A lone tryptophan sits on a helix at the heart of the binding site on this target, a post-transcriptional regulator from Bacillales (possibly one domain of it).

Target: MDMEGMSTAQLDENIQMMCNSKAEEFRLIGYENVTGKDIWNCVGSRYDKEGEPSLHKLVNDILSLKVTAFMNFMTISAYKGSTFD

Starting nanobody: EVQLVESGGGLVQPGGSLRLSCAASGFFFRAPSMSWVRQAPGKGLEWVATIDSFGGTIDYVDSVQGRFTISRDNAKKSLYLQMNSLRAEDTAVYYCARSYGDLSPKSLNFDKRGQGTLVTVSS

Predicted complex (target, then binder):
């Protein structure tokens, strides 16, 4: 998971930076209220069943995230917020 | 497979301190926000505190602000609640909970929670 020689704090900061950049990308194409936290919640949620990703998989998953996959995640999250199990 | 296991509860006198732990397994702990919620005897669930994935955003219910400290250790896949200056009204079963996306912890919307650990504050 962690790269050799990278601290937990550096890894967390790098993840946040990539997620913020992806959020800016989605905002530029018209999805105005997207935050880096939203991106992270989307990408990270898939590892519930897949387990802990390698760093390379994590980076790729953030950078390659499609807006359609992100919007589908946001729709499903809204249903969970309404207590549909 | 997904498990959240709370520990550290016990009997303590008013003014005392306890540190609760929550061990997580079966999922990528870094991903979700983590929360503590509690249930006093005969009462409903009450949200206590939330910490985001990276520790940058922390929020507490007003009644515990300044007395409780939530923290997480992503490398150890653990969530903590340091409880100082405990009061009788803090008596409850405390649960560790996770949430993804825009689920609102203050509205008690959680993806998963543990079985809880009992904290009793009594003289």

That tryptophan, Trp40, meets the nanobody's CDR1 and CDR2 loops. Every structure here is modelled, and every effect on binding comes from a computed score rather than an experiment. Numbering is sequential along each chain. Mutated residues always belong to the binder, and the partners they touch to the target.

## Design 1

In CDR3, Gly101 hydrogen-bonds through its backbone to target Asn41, and Asp102 lies near the like-charged Asp38. What does Gly101→Glu + Asp102→Asn do?

Result: Predicted affinity holds level, so the starting design stays. Glu101 rests on Ser77 and Lys80, and Asn102 hydrogen-bonds to Asp38 and Asn41. A lost bond between binder Arg30 and target Trp40 may offset this.

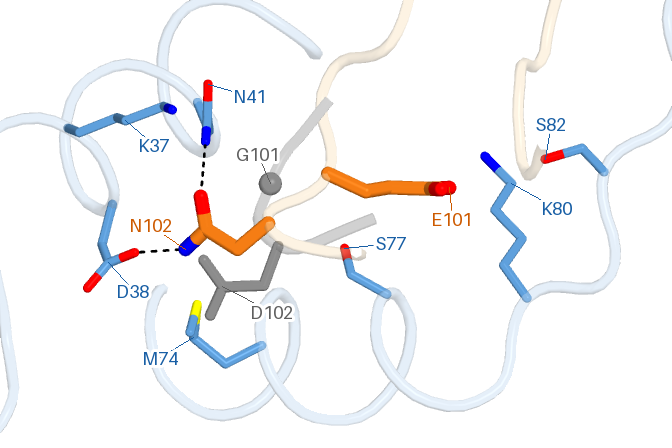
Gly101→Glu + Asp102→Asn near target Asp38, Asn41 and Lys80, with old side chains gray, new ones orange and target residues blue. The close-ups each come from a single predicted structure, whose polar contacts are dashed; the description keeps to bonds found in a majority of the models.

## Design 2

Phe54 in CDR2 lies against target Asp12, Ile15, Gln16 and Trp40. How does Phe54→Tyr fare?

Result: A predicted gain, and it is kept. The ring still meets Trp40, reaches Cys19, Gly36 and Lys37, and hydrogen-bonds to Asn20 and the Gln16 backbone. This partly polar pocket seems to suit an aromatic with a polar group.

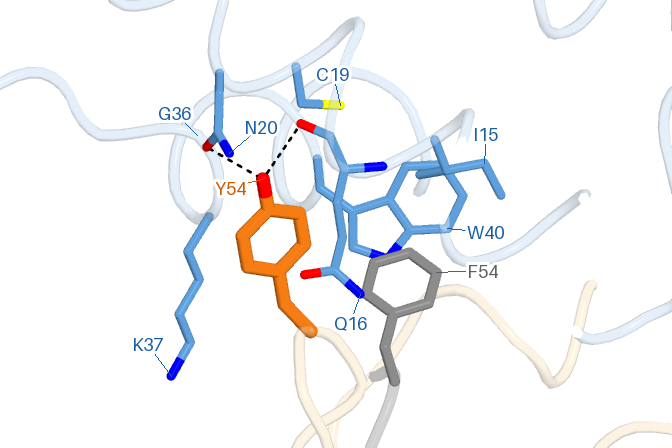
Phe54→Tyr among target Gln16, Asn20 and Trp40.

## Design 3

CDR1's Phe28 nestles among target Trp40, Tyr47, Glu52 and Pro53, while CDR2's Gly55 grazes Gln16. What follows from Phe28→Arg + Gly55→Met?

Result: Predicted affinity falls sharply, and no reliable pose emerges. A charge probably suits Phe28's largely hydrophobic patch poorly, though neither mutation is tested alone.

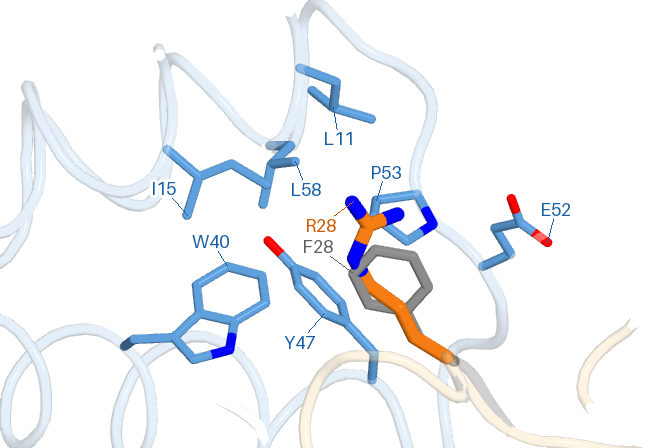
Phe28→Arg laid onto the earlier pose, beside target Trp40, Tyr47 and Pro53.

## Design 4

Ala31 in CDR1 sits against target Gly44. What happens with Ala31→Glu?

Result: It is predicted to bind worse. Glu31 bonds to the Ser45 backbone but approaches Asp48, which loses its salt bridge to binder Arg98. Charge repulsion is a likely cause.

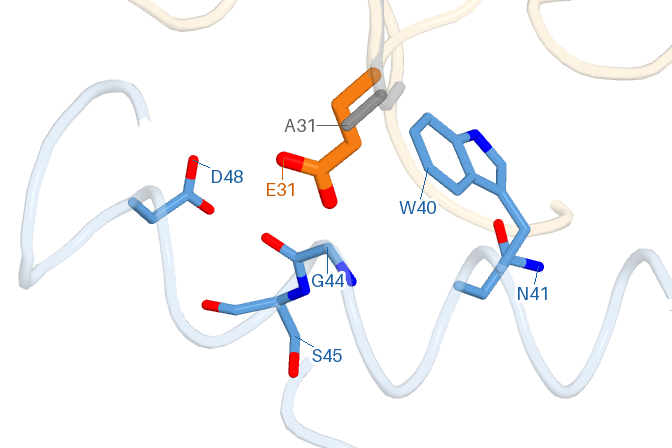
Ala31→Glu near target Gly44, Ser45 and Asp48.

## Design 5

CDR1's Arg30 leans on target Leu11 and Trp40 and pairs with Asp12. Does Arg30→Lys matter?

Result: A predicted loss. The pose shifts, leaving Lys30 only a backbone hydrogen bond to Trp40. Positive charge alone apparently cannot replace arginine's reach and branched tip.

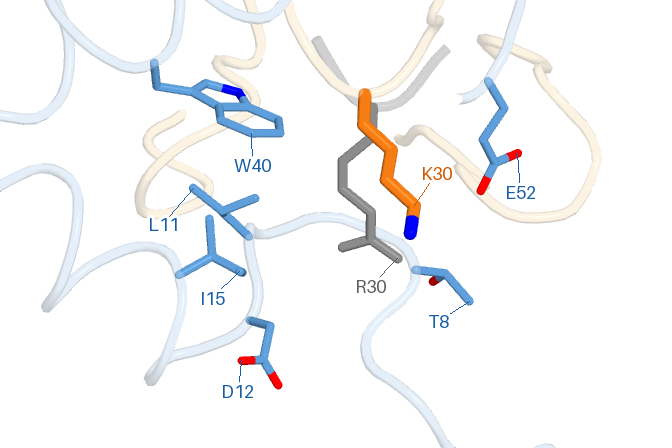
Arg30→Lys near target Leu11, Asp12 and Trp40.

## Design 6

Phe28 covers the patch around target Tyr47, whereas CDR3's Phe110 has no lasting contact. What about Phe28→Ser + Phe110→Gln?

Result: The pair is far inferior by the score, with no dependable pose. Losing the Phe28 ring is the likelier cause.

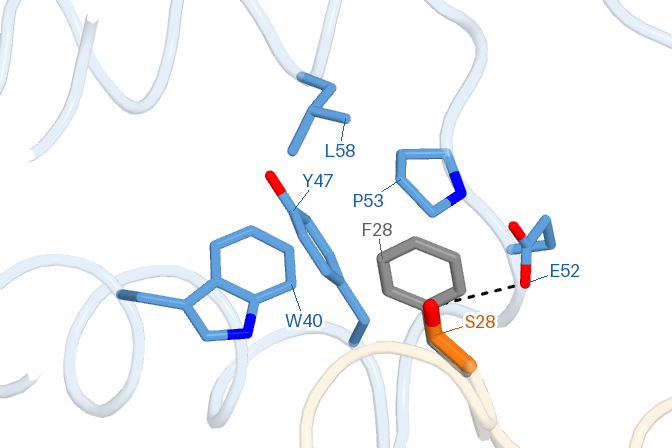
Phe28→Ser beside target Trp40, Tyr47 and Pro53.

## Design 7

CDR1's Gly26 has no steady partner, and CDR3's Asn109 brushes target Gly81. How does Gly26→His + Asn109→His compare?

Result: Predicted binding is essentially unchanged, and neither is kept. His26 only skims Asp48, and His109 Gly81 and Ser82, probably too lightly to count.

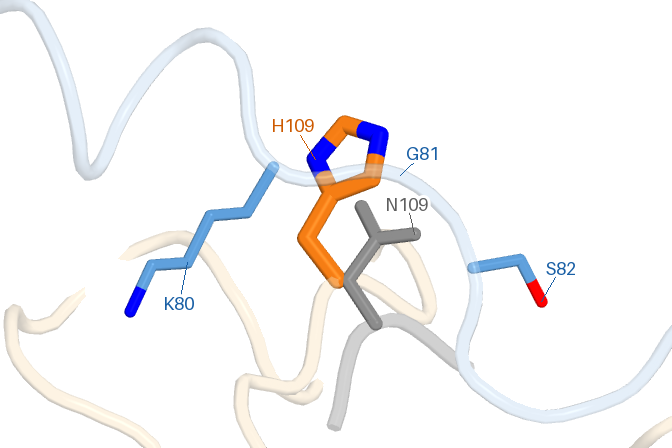
Asn109→His near target Lys80, Gly81 and Ser82.

## Design 8

Ala31 touches target Gly44, and CDR2's Ser53 hydrogen-bonds to Trp40. What does Ala31→Glu + Ser53→Asp bring?

Result: Predicted affinity falls. The pose is uncertain, but Glu31 already scores worse alone and may account for it.

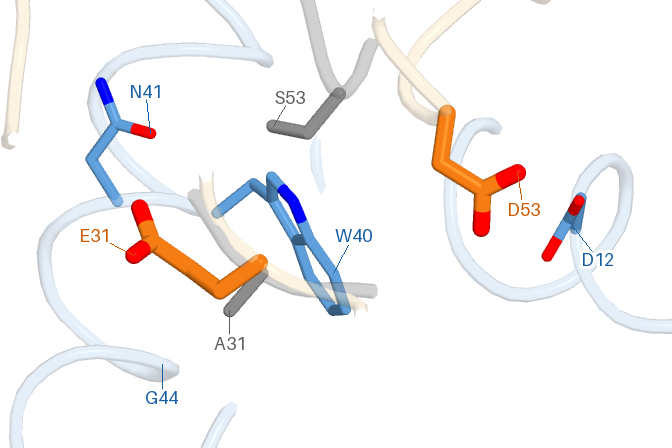
Ala31→Glu + Ser53→Asp near target Trp40, Asn41 and Gly44.

## Design 9

With Ala31 on target Gly44 and Gly101 bonded to Asn41, how does Ala31→Glu + Gly101→Ser do?

Result: It is predicted to impair binding. There is no trustworthy pose, and Glu31 is again the suspect.

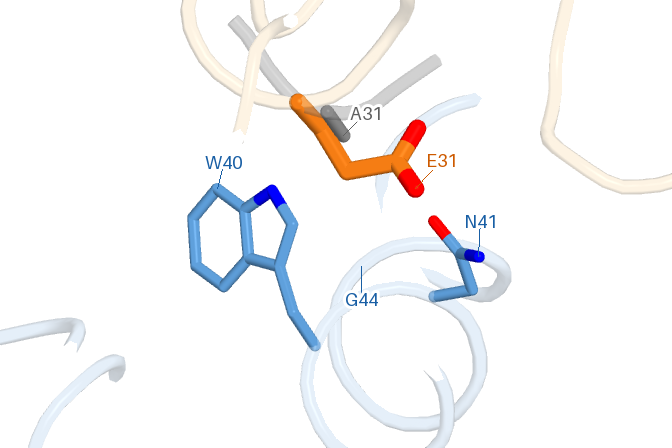
Ala31→Glu beside target Trp40, Asn41 and Gly44.

## Design 10

Ser53 bonds to target Trp40, while CDR3's Leu108 lacks a regular partner. What comes of Ser53→Glu + Leu108→Gln?

Result: A predicted loss. Gln108 stays unengaged. Glu53 lies on Trp40 and bonds to Asn41, but binder Tyr54 loses its bonds to Gln16 and Asn20, suggesting that the longer side chain unsettles its neighbour.

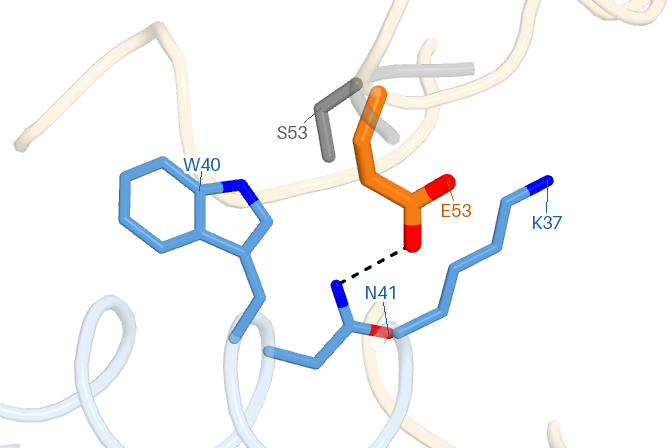
Ser53→Glu near target Lys37, Trp40 and Asn41.

## Design 11

Gly55 just reaches target Gln16, and Phe110 has no steady contact. What is the effect of Gly55→Arg + Phe110→Ser?

Result: Predicted affinity rises, and both carry forward. In a shifted pose, Ser110 meets Phe84, Arg55 brushes Gln10 and Gln16, and binder Arg30 and Tyr54 bond to the target backbone at Gln10 and Leu11. The new seating may matter more than either side chain.

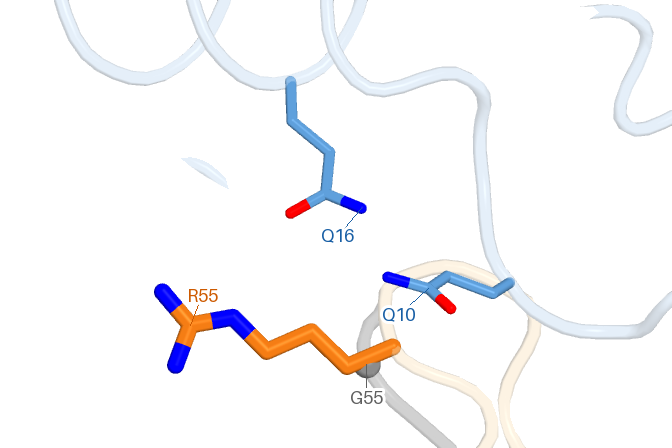
Gly55→Arg near target Gln10 and Gln16.

## Design 12

CDR1's Ser33 is unengaged, Tyr54 fills the pocket beside target Trp40, Gly101 grazes Asn41, and Ser110 touches Phe84. How does Ser33→Asp + Tyr54→Trp + Gly101→Asn + Ser110→Phe fare?

Result: A large predicted gain makes this the best design so far. Asp33 forms a salt bridge with Lys37, and Trp54 spans the pocket from Leu11 to Trp40. The restored Phe110 lies on Phe84 and pairs backbones with Thr83, while Asn101 hardly engages. Charge pairing and broader rings plausibly help, but their shares cannot be separated.

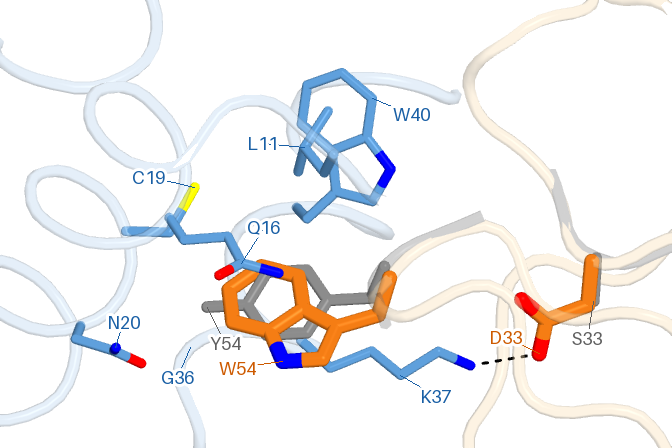
Tyr54→Trp + Ser33→Asp among target Leu11, Gln16, Lys37 and Trp40.

## Design 13

CDR2's Asp52 lightly touches target Ala9 and Lys37, and Leu108's backbone bonds to Ser82. What does Asp52→Trp + Leu108→Tyr do?

Result: It is predicted to bind far worse. Trp52 lies against Lys37, and Tyr108 loses contact. Removing an acid near that lysine and losing the Ser82 bond could both contribute.

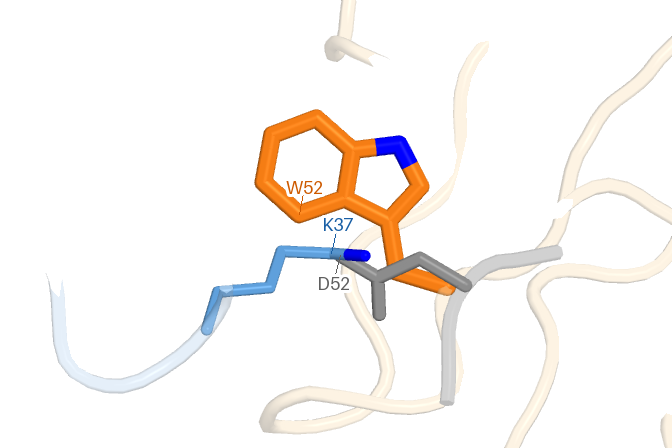
Asp52→Trp beside target Lys37.

## Design 14

CDR1's Phe27 rests on target Asp48, and CDR3's Tyr100 on Asn41, Gly44 and Ser45. What happens with Phe27→Leu + Tyr100→Asn?

Result: Predicted affinity falls steeply. The pose moves, Leu27 merely grazes Glu52, and Asn100 has no stable partner. The smaller side chains probably cannot cover this surface as the rings do.

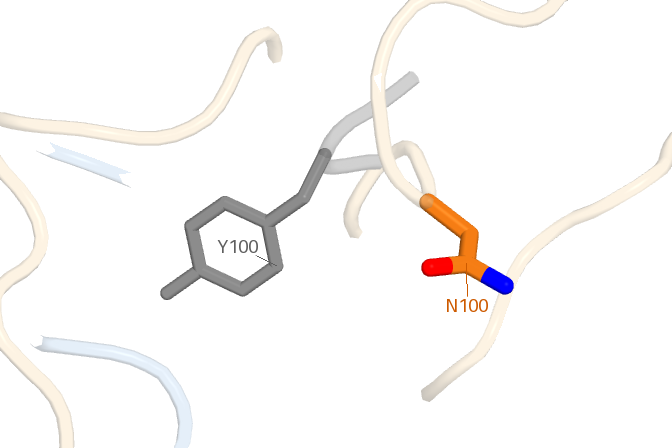
Tyr100→Asn, with the old binder laid onto the new pose and no target residue close enough to draw.

## Design 15

Phe28's patch now includes target Met3 and Leu58, while CDR3's Asp111 sits near the like-charged Asp48. How does Phe28→Val + Asp111→Ser compare?

Result: A large predicted loss. Ser111 removes the like-charge contact, but Val28 no longer reaches Trp40, Pro53 or Leu58. Position 28 seems to need size as well as hydrophobicity.

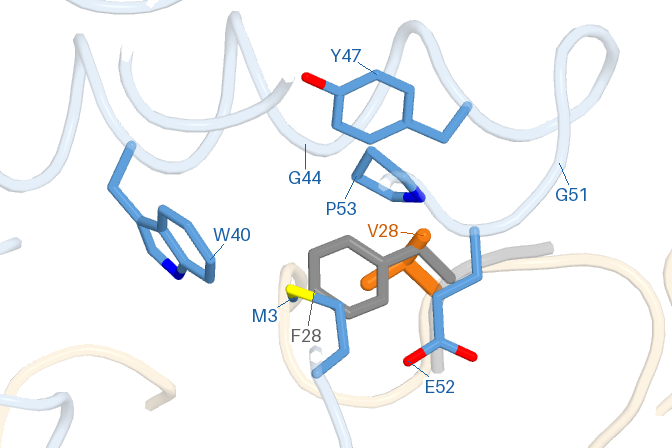
Phe28→Val near target Met3, Trp40, Tyr47 and Pro53.

## Design 16

Arg30 bonds to the target backbone at Met6 and Thr8 to Gln10, and Asp33 pairs with Lys37. Leu108 and Phe110 hold the stretch from Ser82 to Phe84. What follows from Arg30→His + Asp33→Thr + Leu108→Val + Phe110→Trp?

Result: This design is far inferior by the score. His30 still touches Met6 and Leu11 but loses the hydrogen bonds, Thr33 and Val108 disengage, and Trp110 only skims Gly81 and Phe84. Any of these losses may contribute.

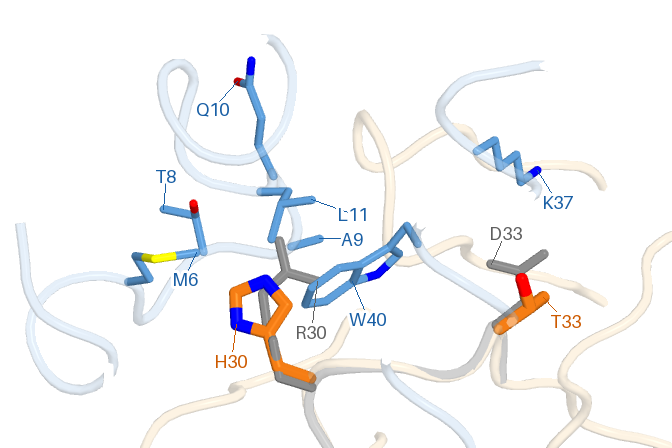
Arg30→His + Asp33→Thr near target Met6, Leu11 and Lys37.

## Design 17

Ala31 lies against target Trp40 and Gly44, and CDR3's Leu103 now has no steady partner. What about Ala31→Ser + Leu103→Asp?

Result: The pair is predicted to improve binding and is kept. Ser31 retains alanine's contacts and adds a hydrogen bond to the Gly44 backbone. A small donor seems to fit where glutamate does not, though Asp103, without lasting contacts, could act indirectly.

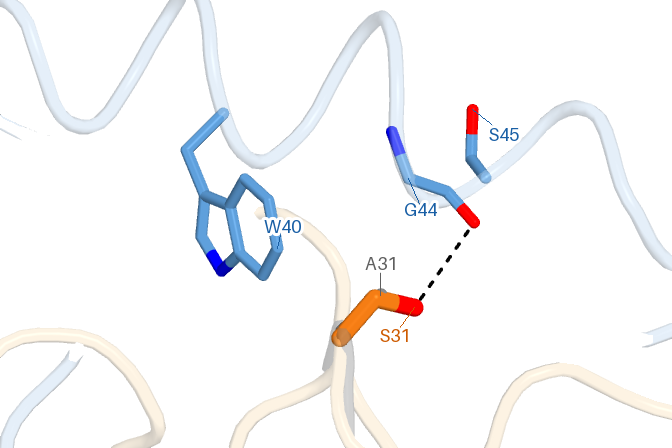
Ala31→Ser beside target Trp40, Gly44 and Ser45.

## Design 18

Asp33 pairs with target Lys37, while Phe110 meets Phe84 and bonds through its backbone to Ser82 and Thr83. What does Asp33→Thr + Phe110→Ile bring?

Result: Predicted affinity falls a long way. The salt bridge disappears, and Ile110 keeps Phe84 but loses the backbone bonds. Either loss could be responsible.

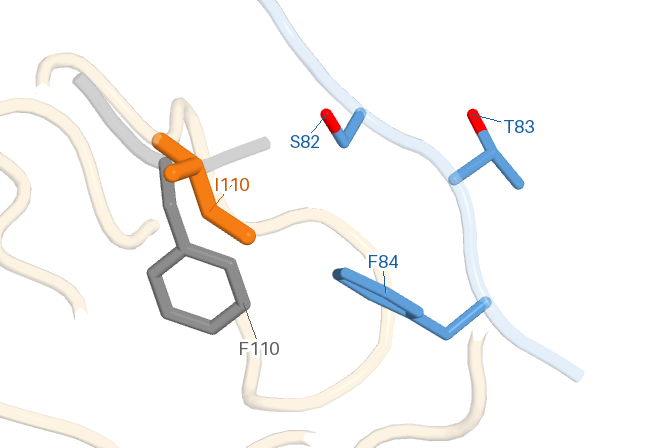
Phe110→Ile near target Ser82, Thr83 and Phe84.

## What this target wants

The best overall is design 17: EVQLVESGGGLVQPGGSLRLSCAASGFFFRSPDMSWVRQAPGKGLEWVATIDSWRGTIDYVDSVQGRFTISRDNAKKSLYLQMNSLRAEDTAVYYCARSYNDDSPKSLNFDKRGQGTLVTVSS

It carries Ala31→Ser + Ser33→Asp + Phe54→Trp + Gly55→Arg + Gly101→Asn + Leu103→Asp. Its interface is confidently modelled, and it is predicted to bind far better than the start.

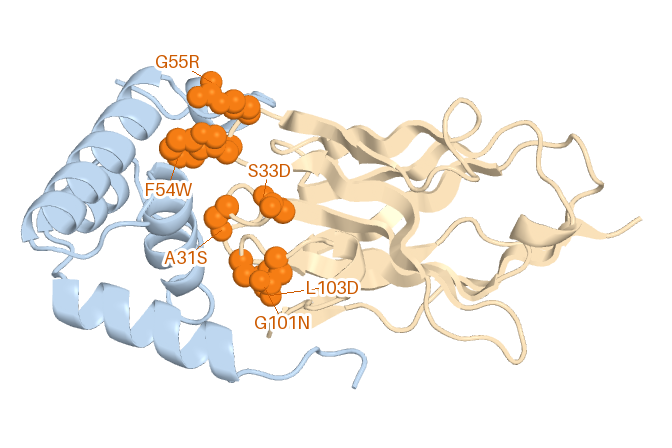
The final complex, with the target pale blue, the binder pale orange and side chains that differ from the start as orange spheres.

The predictions favor large aromatics flanking target Trp40: binder Phe28 toward Tyr47 and Pro53, and tryptophan or tyrosine at binder position 54 toward Gln16 and Asn20. They also favor binder Arg30 to hydrogen-bond the target's N-terminal backbone, small residues at binder positions 31 and 53, and acids at 33 and 52 facing target Lys37. Binder Phe27 and Tyr100 cover the target from Asn41 to Asp48, while Phe110 and the framework surround target Phe84.

They disfavor glutamate at binder position 31, lysine at 30, and designs that lengthen 53, strip the acids facing target Lys37, or remove the rings at 27, 28 and 100. Only the Tyr54, Glu31 and Lys30 comparisons rest on single mutations, so the other preferences are inferred from combinations.